Editing a nanobody against a phage tail assembly chaperone

The target is the phage tail assembly chaperone protein (TAC) from Halobacteroidaceae.

Target sequence: MRTIQIGNKELGLRATPLALLYYRQEFDEDLIEDLVSLQDMAKMADGDFSGFDSVKILQICYAMNKADNFGKQFHGFEKWLSELESIDFADENFMMNVIEEASDGFFRSAANGGNPKLKGK

Starting nanobody, numbered sequentially rather than by an antibody scheme: EVQLVESGGGLVQAGGSLRLSCAASGFTVGDNRMGWYRQAPGKQRVVVASILAAGFKYYPDSVKGRFTISRDNAKNTVYLQMNSLKPEDTAVYYCAKVDPYGPNPKYHWGQGTQVTVSS

Predicted structure:
Amino acid sequence: MRTIQIGNKELGLRATPLALLYYRQEFDEDLIEDLVSLQDMAKMADGDFSGFDSVKILQICYAMNKADNFGKQFHGFEKWLSELESIDFADENFMMNVIEEASDGFFRSAANGGNPKLKGK
Amino acid sequence: EVQLVESGGGLVQAGGSLRLSCAASGFTVGDNRMGWYRQAPGKQRVVVASILAAGFKYYPDSVKGRFTISRDNAKNTVYLQMNSLKPEDTAVYYCAKVDPYGPNPKYHWGQGTQVTVSS
Repeated sequence: MRTIQIGNKELGLRATPLALLYYRQEFDEDLIEDLVSLQDMAKMADGDFSGFDSVKILQICYAMNKADNFGKQFHGFEKWLSELESIDFADENFMMNVIEEASDGFFRSAANGGNPKLKGK
Repeated sequence: EVQLVESGGGLVQAGGSLRLSCAASGFTVGDNRMGWYRQAPGKQRVVVASILAAGFKYYPDSVKGRFTISRDNAKNTVYLQMNSLKPEDTAVYYCAKVDPYGPNPKYHWGQGTQVTVSS
């Protein structure tokens, strides 16, 4: 779990199976496929994010924030966006923290399914 | 123990190039978020390049297209290729590891290497 700062808000992010479900429910897309797509685009651009779809990053962030709030009343994506202050997409922390949590949770957790790496630290 | 040793700094004329190296020990660079940061006298330390374990990279606009972060996992080393250097790039450059497993996320810093770009 990771916490990110957006404007004056602090949002918890969880890369869990719930985030996969919420992403499909809200956006009718596959989070893992979109994340792999982002990774492939980065590889072809030598890691450069300049062509990234900022809305895609926000959608991934939303799904993981909703997952962190499981069991609580939670807004739809448009309402959630309307409550955010300005976002600095040139800021290292926003984009990198979203992608890092998603990558660590979905790719490393899948490779580490029931994996002692998180326990063996 | 986490150790980071930067090298490759020096004096270079504007328009020139330098390649910084960061030899790491006590952890695997390919499994961690790594970055290059710089600090000019009297200024805050700021990021100039970052790389995630998954290979995603970040560059601020001030260096995008001129600086390239890379790593060699076999040598456990992170690099910063700096091209088209400007006097404004003069600073101490630091390699860093982000520790995501501590009670708070922490940066582990090297001791830094001086880069001086003359006009």

All structures and effects on binding here are computed predictions, not measurements.

Does K57H, in the nanobody's CDR2, give a variant predicted to bind less or more avidly than the starting design? Less avidly. K57 forms a salt bridge with target D46, hydrogen-bonds to the backbones of target D46 and G47, and rests against both. With histidine, the nanobody cannot be placed reliably on the target. Histidine is shorter and mostly uncharged, so it probably cannot replace the lysine's pairing with the aspartate. The starting design remains the parent, the best design so far, on which the next edit is made.

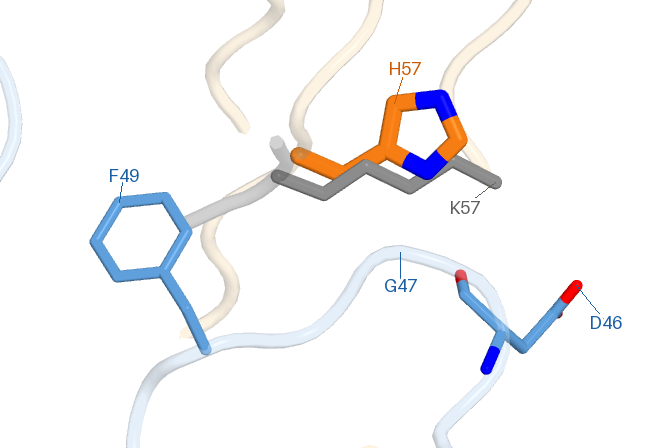
K57H is shown near target D46, G47 and F49, with the old side chain gray, the new one orange and target residues blue. These views use one predicted model apiece and draw its polar contacts as dashes; some don't hold up in repeat predictions, and the text doesn't count them.

Is predicted binding better after D31Q in CDR1, or not? Not better; it is about unchanged. The aspartate only grazes target R108 and K117, and the glutamine only grazes target G113. The position seems too peripheral for this loss of charge to matter, and the parent keeps D31.

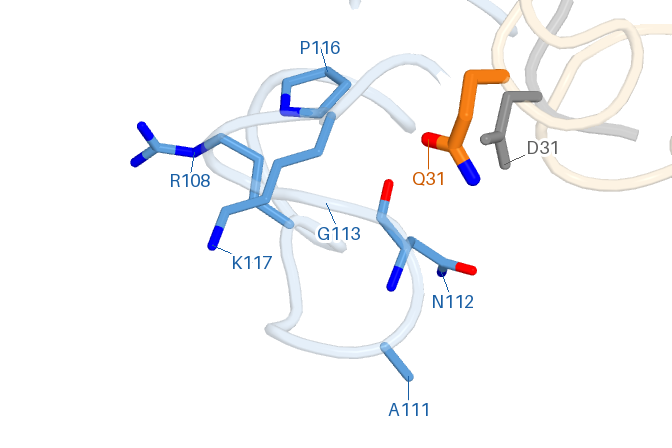
D31Q is shown with target R108, G113 and K117.

Does the CDR1 variant R33Y retain, exceed or fall short of the parent's modelled binding? It falls far short. R33 makes salt bridges with target E92 and E100 and a hydrogen bond to target N97, all along one helix. The tyrosine variant has no dependable binding arrangement, plausibly because a neutral ring cannot bridge acidic side chains as arginine does. R33 stays.

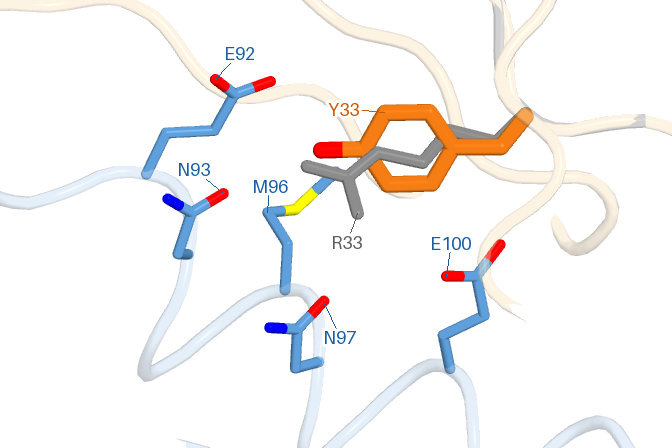
R33Y is laid onto the parent's pose beside target E92, N97 and E100.

Is A54I, in CDR2, predicted to strengthen or weaken binding? Neither; it stays about the same. A backbone hydrogen bond from A54 to target Q39 gives way to isoleucine packing against target Q39 and S103. Binder F56 trades target L38 and Q39 for M96, and binder R33 adds packing against target E92. Gains and losses appear to cancel, and the edit is not kept.

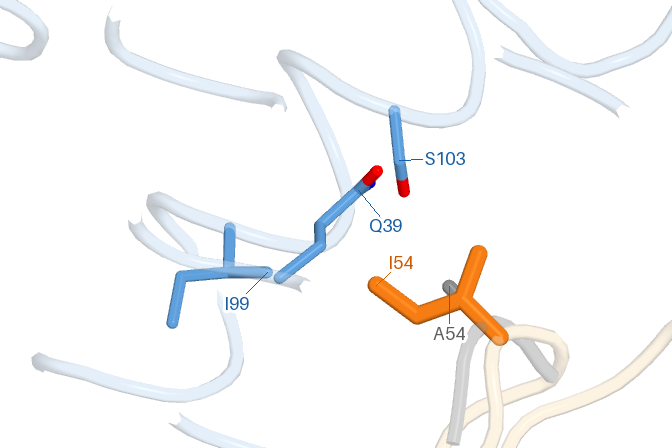
A54I is shown with target Q39, I99 and S103.

Is L52Y, in CDR2, expected to be a favourable change for binding? No, it is strongly unfavourable. L52 lies against target M96, I99 and E100, on a largely nonpolar patch of the helix. With tyrosine, no convincing complex emerges. A long, rigid ring may not fit where leucine does, and the parent is unchanged.

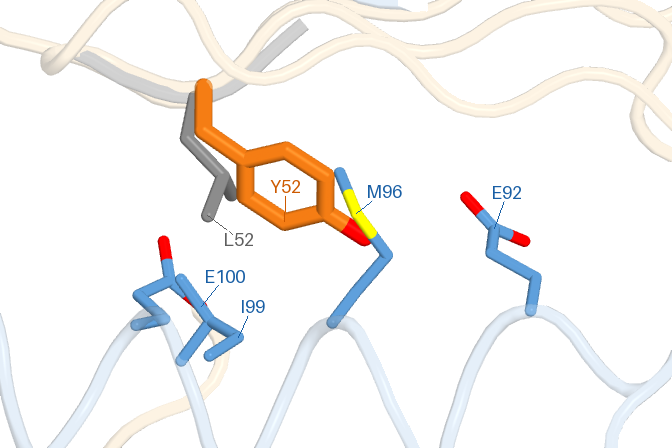
L52Y is laid onto the parent's pose near target M96, I99 and E100.

Would the CDR2 variant F56G be expected to bind less or more avidly than the parent? Far less avidly. The F56 ring nestles among target L38, Q39, A42, F49 and I99, a mostly hydrophobic cluster. Glycine removes the side chain entirely, and the nanobody's placement becomes uncertain. Lost burial is the likely cause, perhaps along with a more flexible loop. F56 stays.

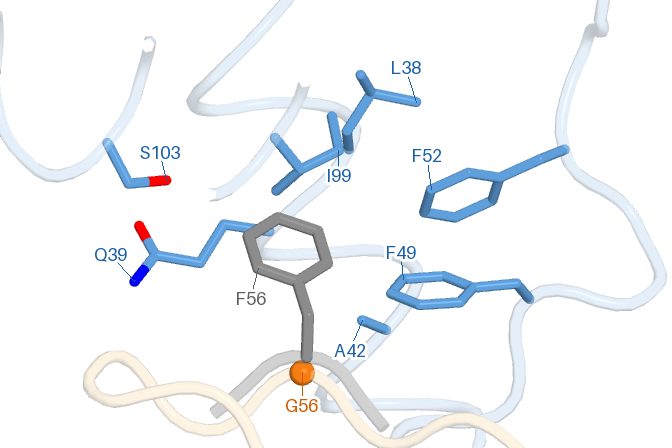
F56G is laid onto the parent's pose among target L38, Q39, A42, F49 and I99.

Is computed binding better after L52H, or not? Not; it is far worse. Leucine's fit against target M96, I99 and E100 is replaced by a complex too uncertain to read contacts from. Histidine is smaller than tyrosine, so size alone may not be the trouble. Both are flat rings with polar groups, which suggests that this patch prefers an aliphatic side chain. The edit is dropped.

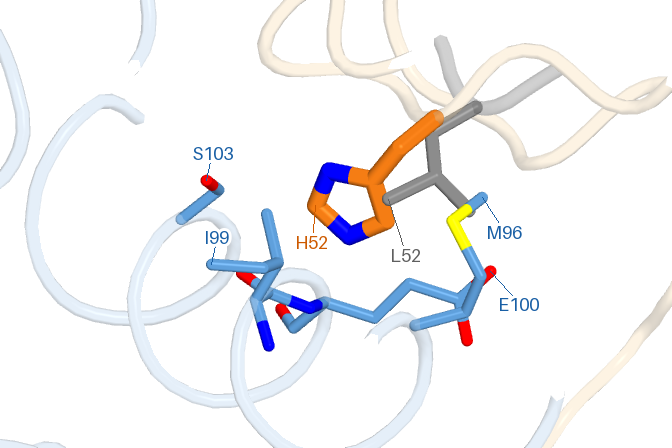
L52H is shown with target M96, I99, E100 and S103.

Does S50Y, in CDR2, retain, exceed or fall short of the parent's predicted binding? It falls far short. The small serine hydrogen-bonds to target E92, which binder R33, Y37, V47 and Y58 also contact. The tyrosine variant finds no reliable position, probably because its ring is too bulky for such a crowded spot. The parent keeps S50.

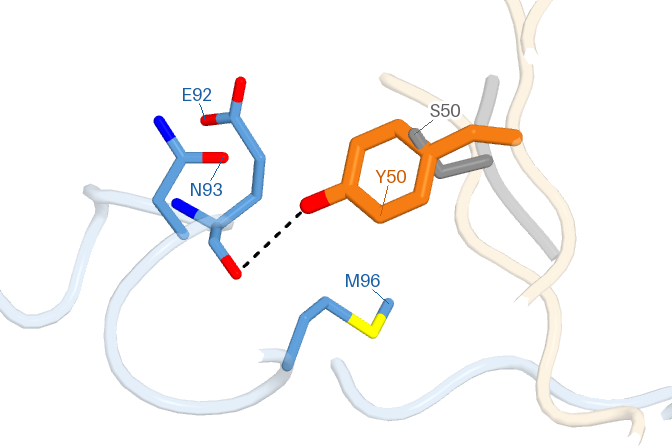
S50Y is shown with target E92, N93 and M96.

Is Y101D, in CDR3, predicted to strengthen or weaken binding? It is predicted to strengthen it. The tyrosine only brushes target R108 and L118, and the aspartate has no consistent partner on the target. Elsewhere, binder P103 gains packing against target E10, binder P105 settles against target N93, and binder R33 hydrogen-bonds to that same asparagine. Against this, R33 loses its salt bridge with target E100, and binder F56 loses touch with target A42.

The edited residue's own contacts do not explain the gain; it may let CDR3 lie more favourably on the target. The Y101D variant becomes the parent.

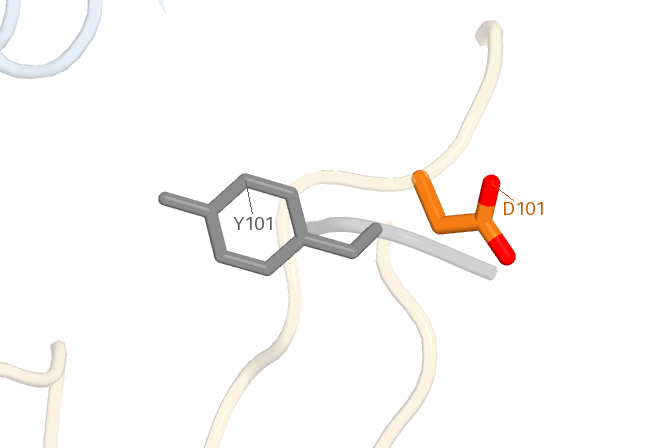
Y101D is shown with the old binder laid onto the new pose and no target residue near enough to draw.

Is P105N, also in CDR3, a favourable change for modelled binding? Yes, highly favourable. Proline merely rests against target N93, whereas asparagine hydrogen-bonds to target R2, N93 and N97. Binder N104 adds a backbone hydrogen bond to target R2, and binder P103 adds packing against target T3. An amide can both donate and accept hydrogen bonds, which likely suits this polar patch, and removing proline may also free the backbone. The parent now carries Y101D and P105N.

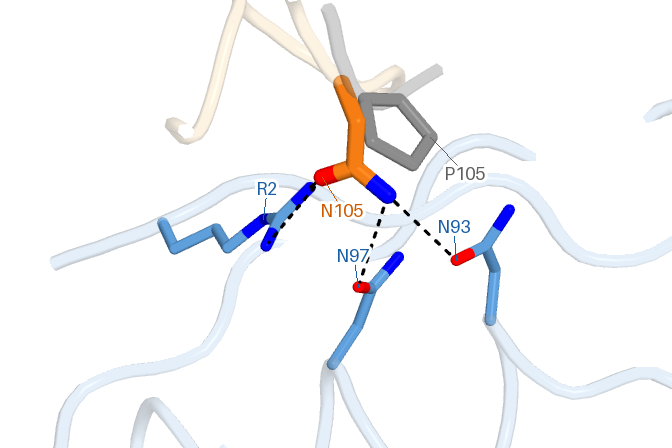
P105N is shown with target R2, N93 and N97.

Is the N105S variant predicted to bind less or more avidly than this parent? Less avidly. Serine makes only glancing contact with target N93 and N97, and the asparagine's hydrogen bonds are gone. So are the bonds from binder N104 to target R2 and from binder Y107 to target N93, along with binder P103's packing against target I4. Polarity alone seems insufficient without the reach of the amide. N105 stays.

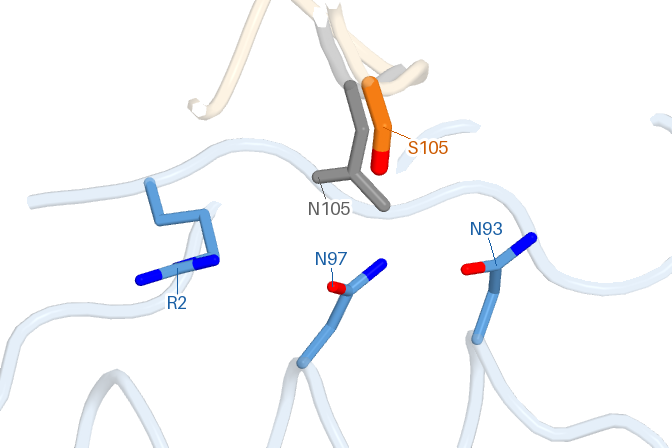
N105S is shown with target R2, N93 and N97.

Is expected binding better after P103Y in CDR3, or not? Not; it is worse. The proline lies against T3, I4, Q5 and E10 on the target's strands, with a backbone-to-backbone hydrogen bond to Q5. Tyrosine keeps the other packing but loses Q5 altogether. The hydrogen bonds from binder N104 to target R2 and from binder N105 to target N97 also go, although binder F56 regains target A42. Proline may hold the loop in a shape that matches the strands, and the parent keeps it.

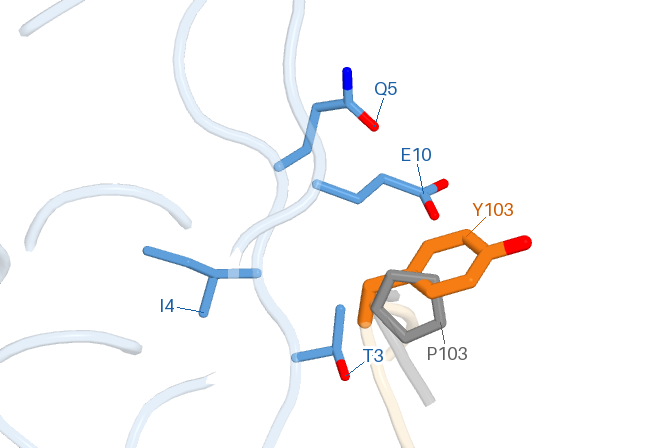
P103Y is shown with target T3, I4, Q5 and E10.

Does Y58F, in CDR2, retain, exceed or fall short of the parent's computed binding? It roughly retains it. Tyrosine hydrogen-bonds to the backbone of target A90 and leans on target E92, M95 and M96. Phenylalanine loses the bond but keeps that packing and extends it to target A90 and D91. The ring appears to matter more than its hydroxyl. With no gain from this step, Y58 stays.

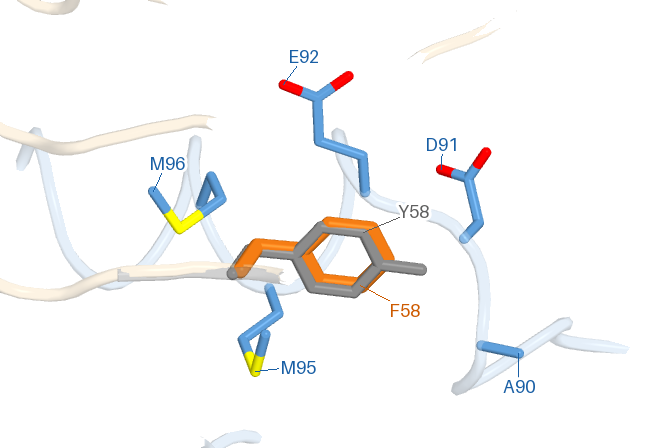
Y58F is shown with target A90, D91, E92, M95 and M96.

Is S50E predicted to strengthen or weaken binding? Neither; it stays about the same. The serine's hydrogen bond to target E92 is replaced by a negative charge close to that acidic residue. Binder R33 loses its salt bridge and binder Y37 its hydrogen bond with E92, and binder Y107 loses its bond to target N93. These changes look harmful, so the contacts do not explain the neutral outcome. The edit is not carried forward.

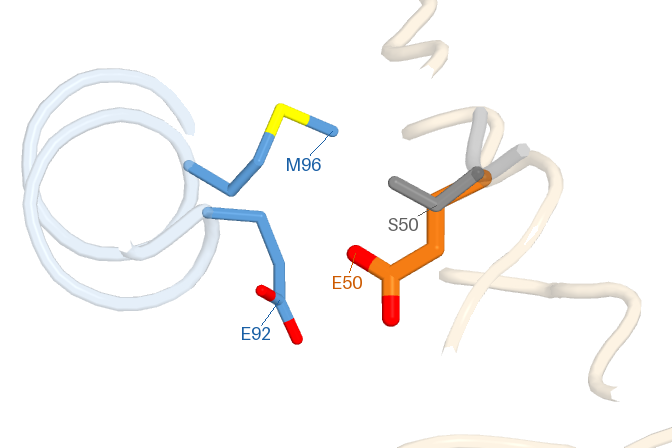
S50E is shown with target E92 and M96.

Is S50T a favourable change for predicted binding? It is about neutral. Threonine gives up the hydrogen bond to target E92 and instead touches target M96. Since both threonine and glutamate are tolerated, the serine's bond seems dispensable, and tyrosine's failure in an earlier parent more likely reflects rigid bulk. The parent keeps S50.

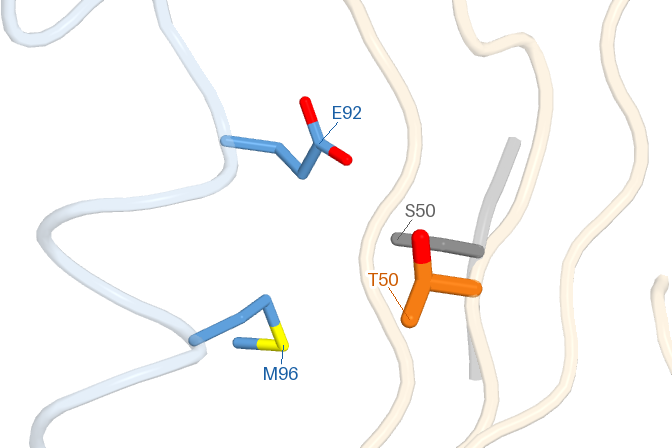
S50T is shown with target E92 and M96.

Is the CDR3 variant P100H modelled to bind less or more avidly than the parent? Less avidly. Proline rests against target R2; histidine keeps that contact and adds hydrogen bonds to target R2 and E100. However, binder N104 and N105 lose their bonds to target R2, and binder P103 loses its packing against target I4. The new bonds may come at the price of a poorer fit for the rest of the loop. The edit is dropped.

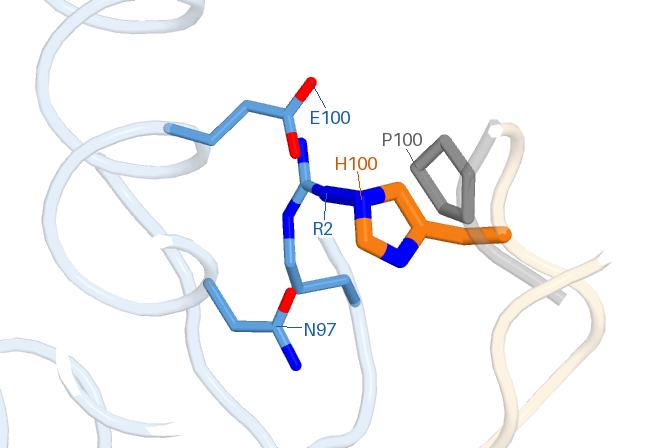
P100H is shown with target R2, N97 and E100.

Is predicted binding better after L52I in CDR2, or not? Better, yes. Isoleucine meets the same target residues as leucine: M96, I99 and E100. Binder F56 regains target A42 and binder P103 gains a backbone hydrogen bond to target N97, while binder N104 and N105 lose their bonds to target R2, which therefore seem not to be essential. The contacts do not single out a cause, but isoleucine keeps the aliphatic character that tyrosine and histidine lack, and its different branching may fit the helix better. This edit is kept.

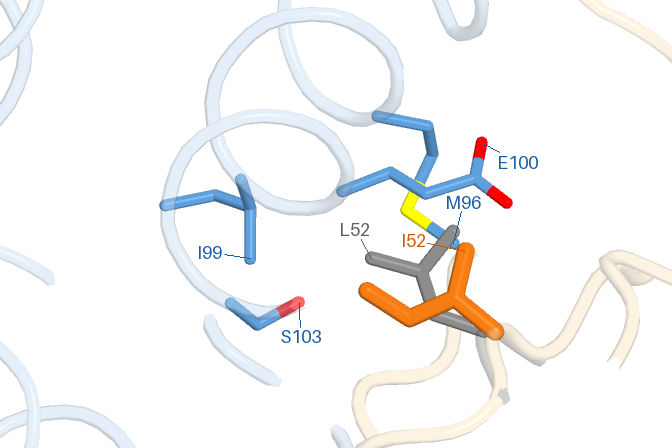
L52I is shown with target M96, I99, E100 and S103.

The best design overall carries L52I, Y101D and P105N. It is predicted to bind far better than the starting nanobody, and its interface is modelled with confidence.

Final sequence: EVQLVESGGGLVQAGGSLRLSCAASGFTVGDNRMGWYRQAPGKQRVVVASIIAAGFKYYPDSVKGRFTISRDNAKNTVYLQMNSLKPEDTAVYYCAKVDPDGPNNKYHWGQGTQVTVSS

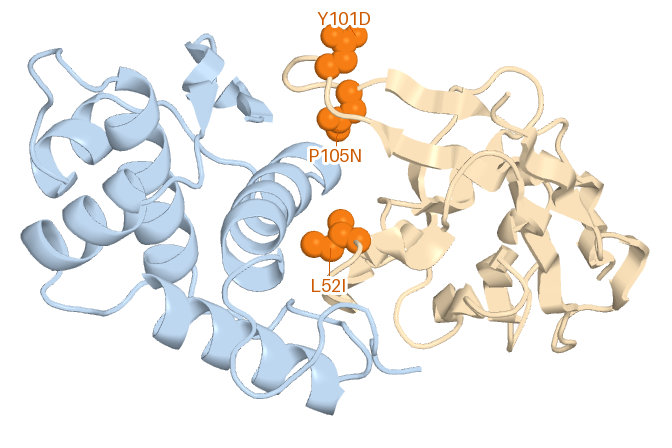
The whole final complex is shown with the target pale blue, the binder pale orange and the side chains changed by L52I, Y101D and P105N as orange spheres.

The predictions favour a binder that grips the target helix running through E92 to E100 with both charge and nonpolar packing. On the binder, that means arginine at 33 for the acidic residues, a branched aliphatic side chain at 52, preferably isoleucine, and an aromatic ring at 58, with or without a hydroxyl. Beside them, they favour phenylalanine at 56 for the hydrophobic cluster and lysine at 57 for target D46.

In CDR3, the predictions favour asparagine at 105 for hydrogen bonds to target N93 and N97, prolines at 100 and 103 against the target's N-terminal strands, and aspartate over tyrosine at 101. Binder positions 31 and 54 tolerate the edits tried, and position 50 accepts serine, threonine or glutamate. The changes to avoid most are tyrosine at 33 or 50, polar rings at 52 and removal of the ring at 56. Histidine at 57 or 100, tyrosine at 103 and serine at 105 also lower predicted binding.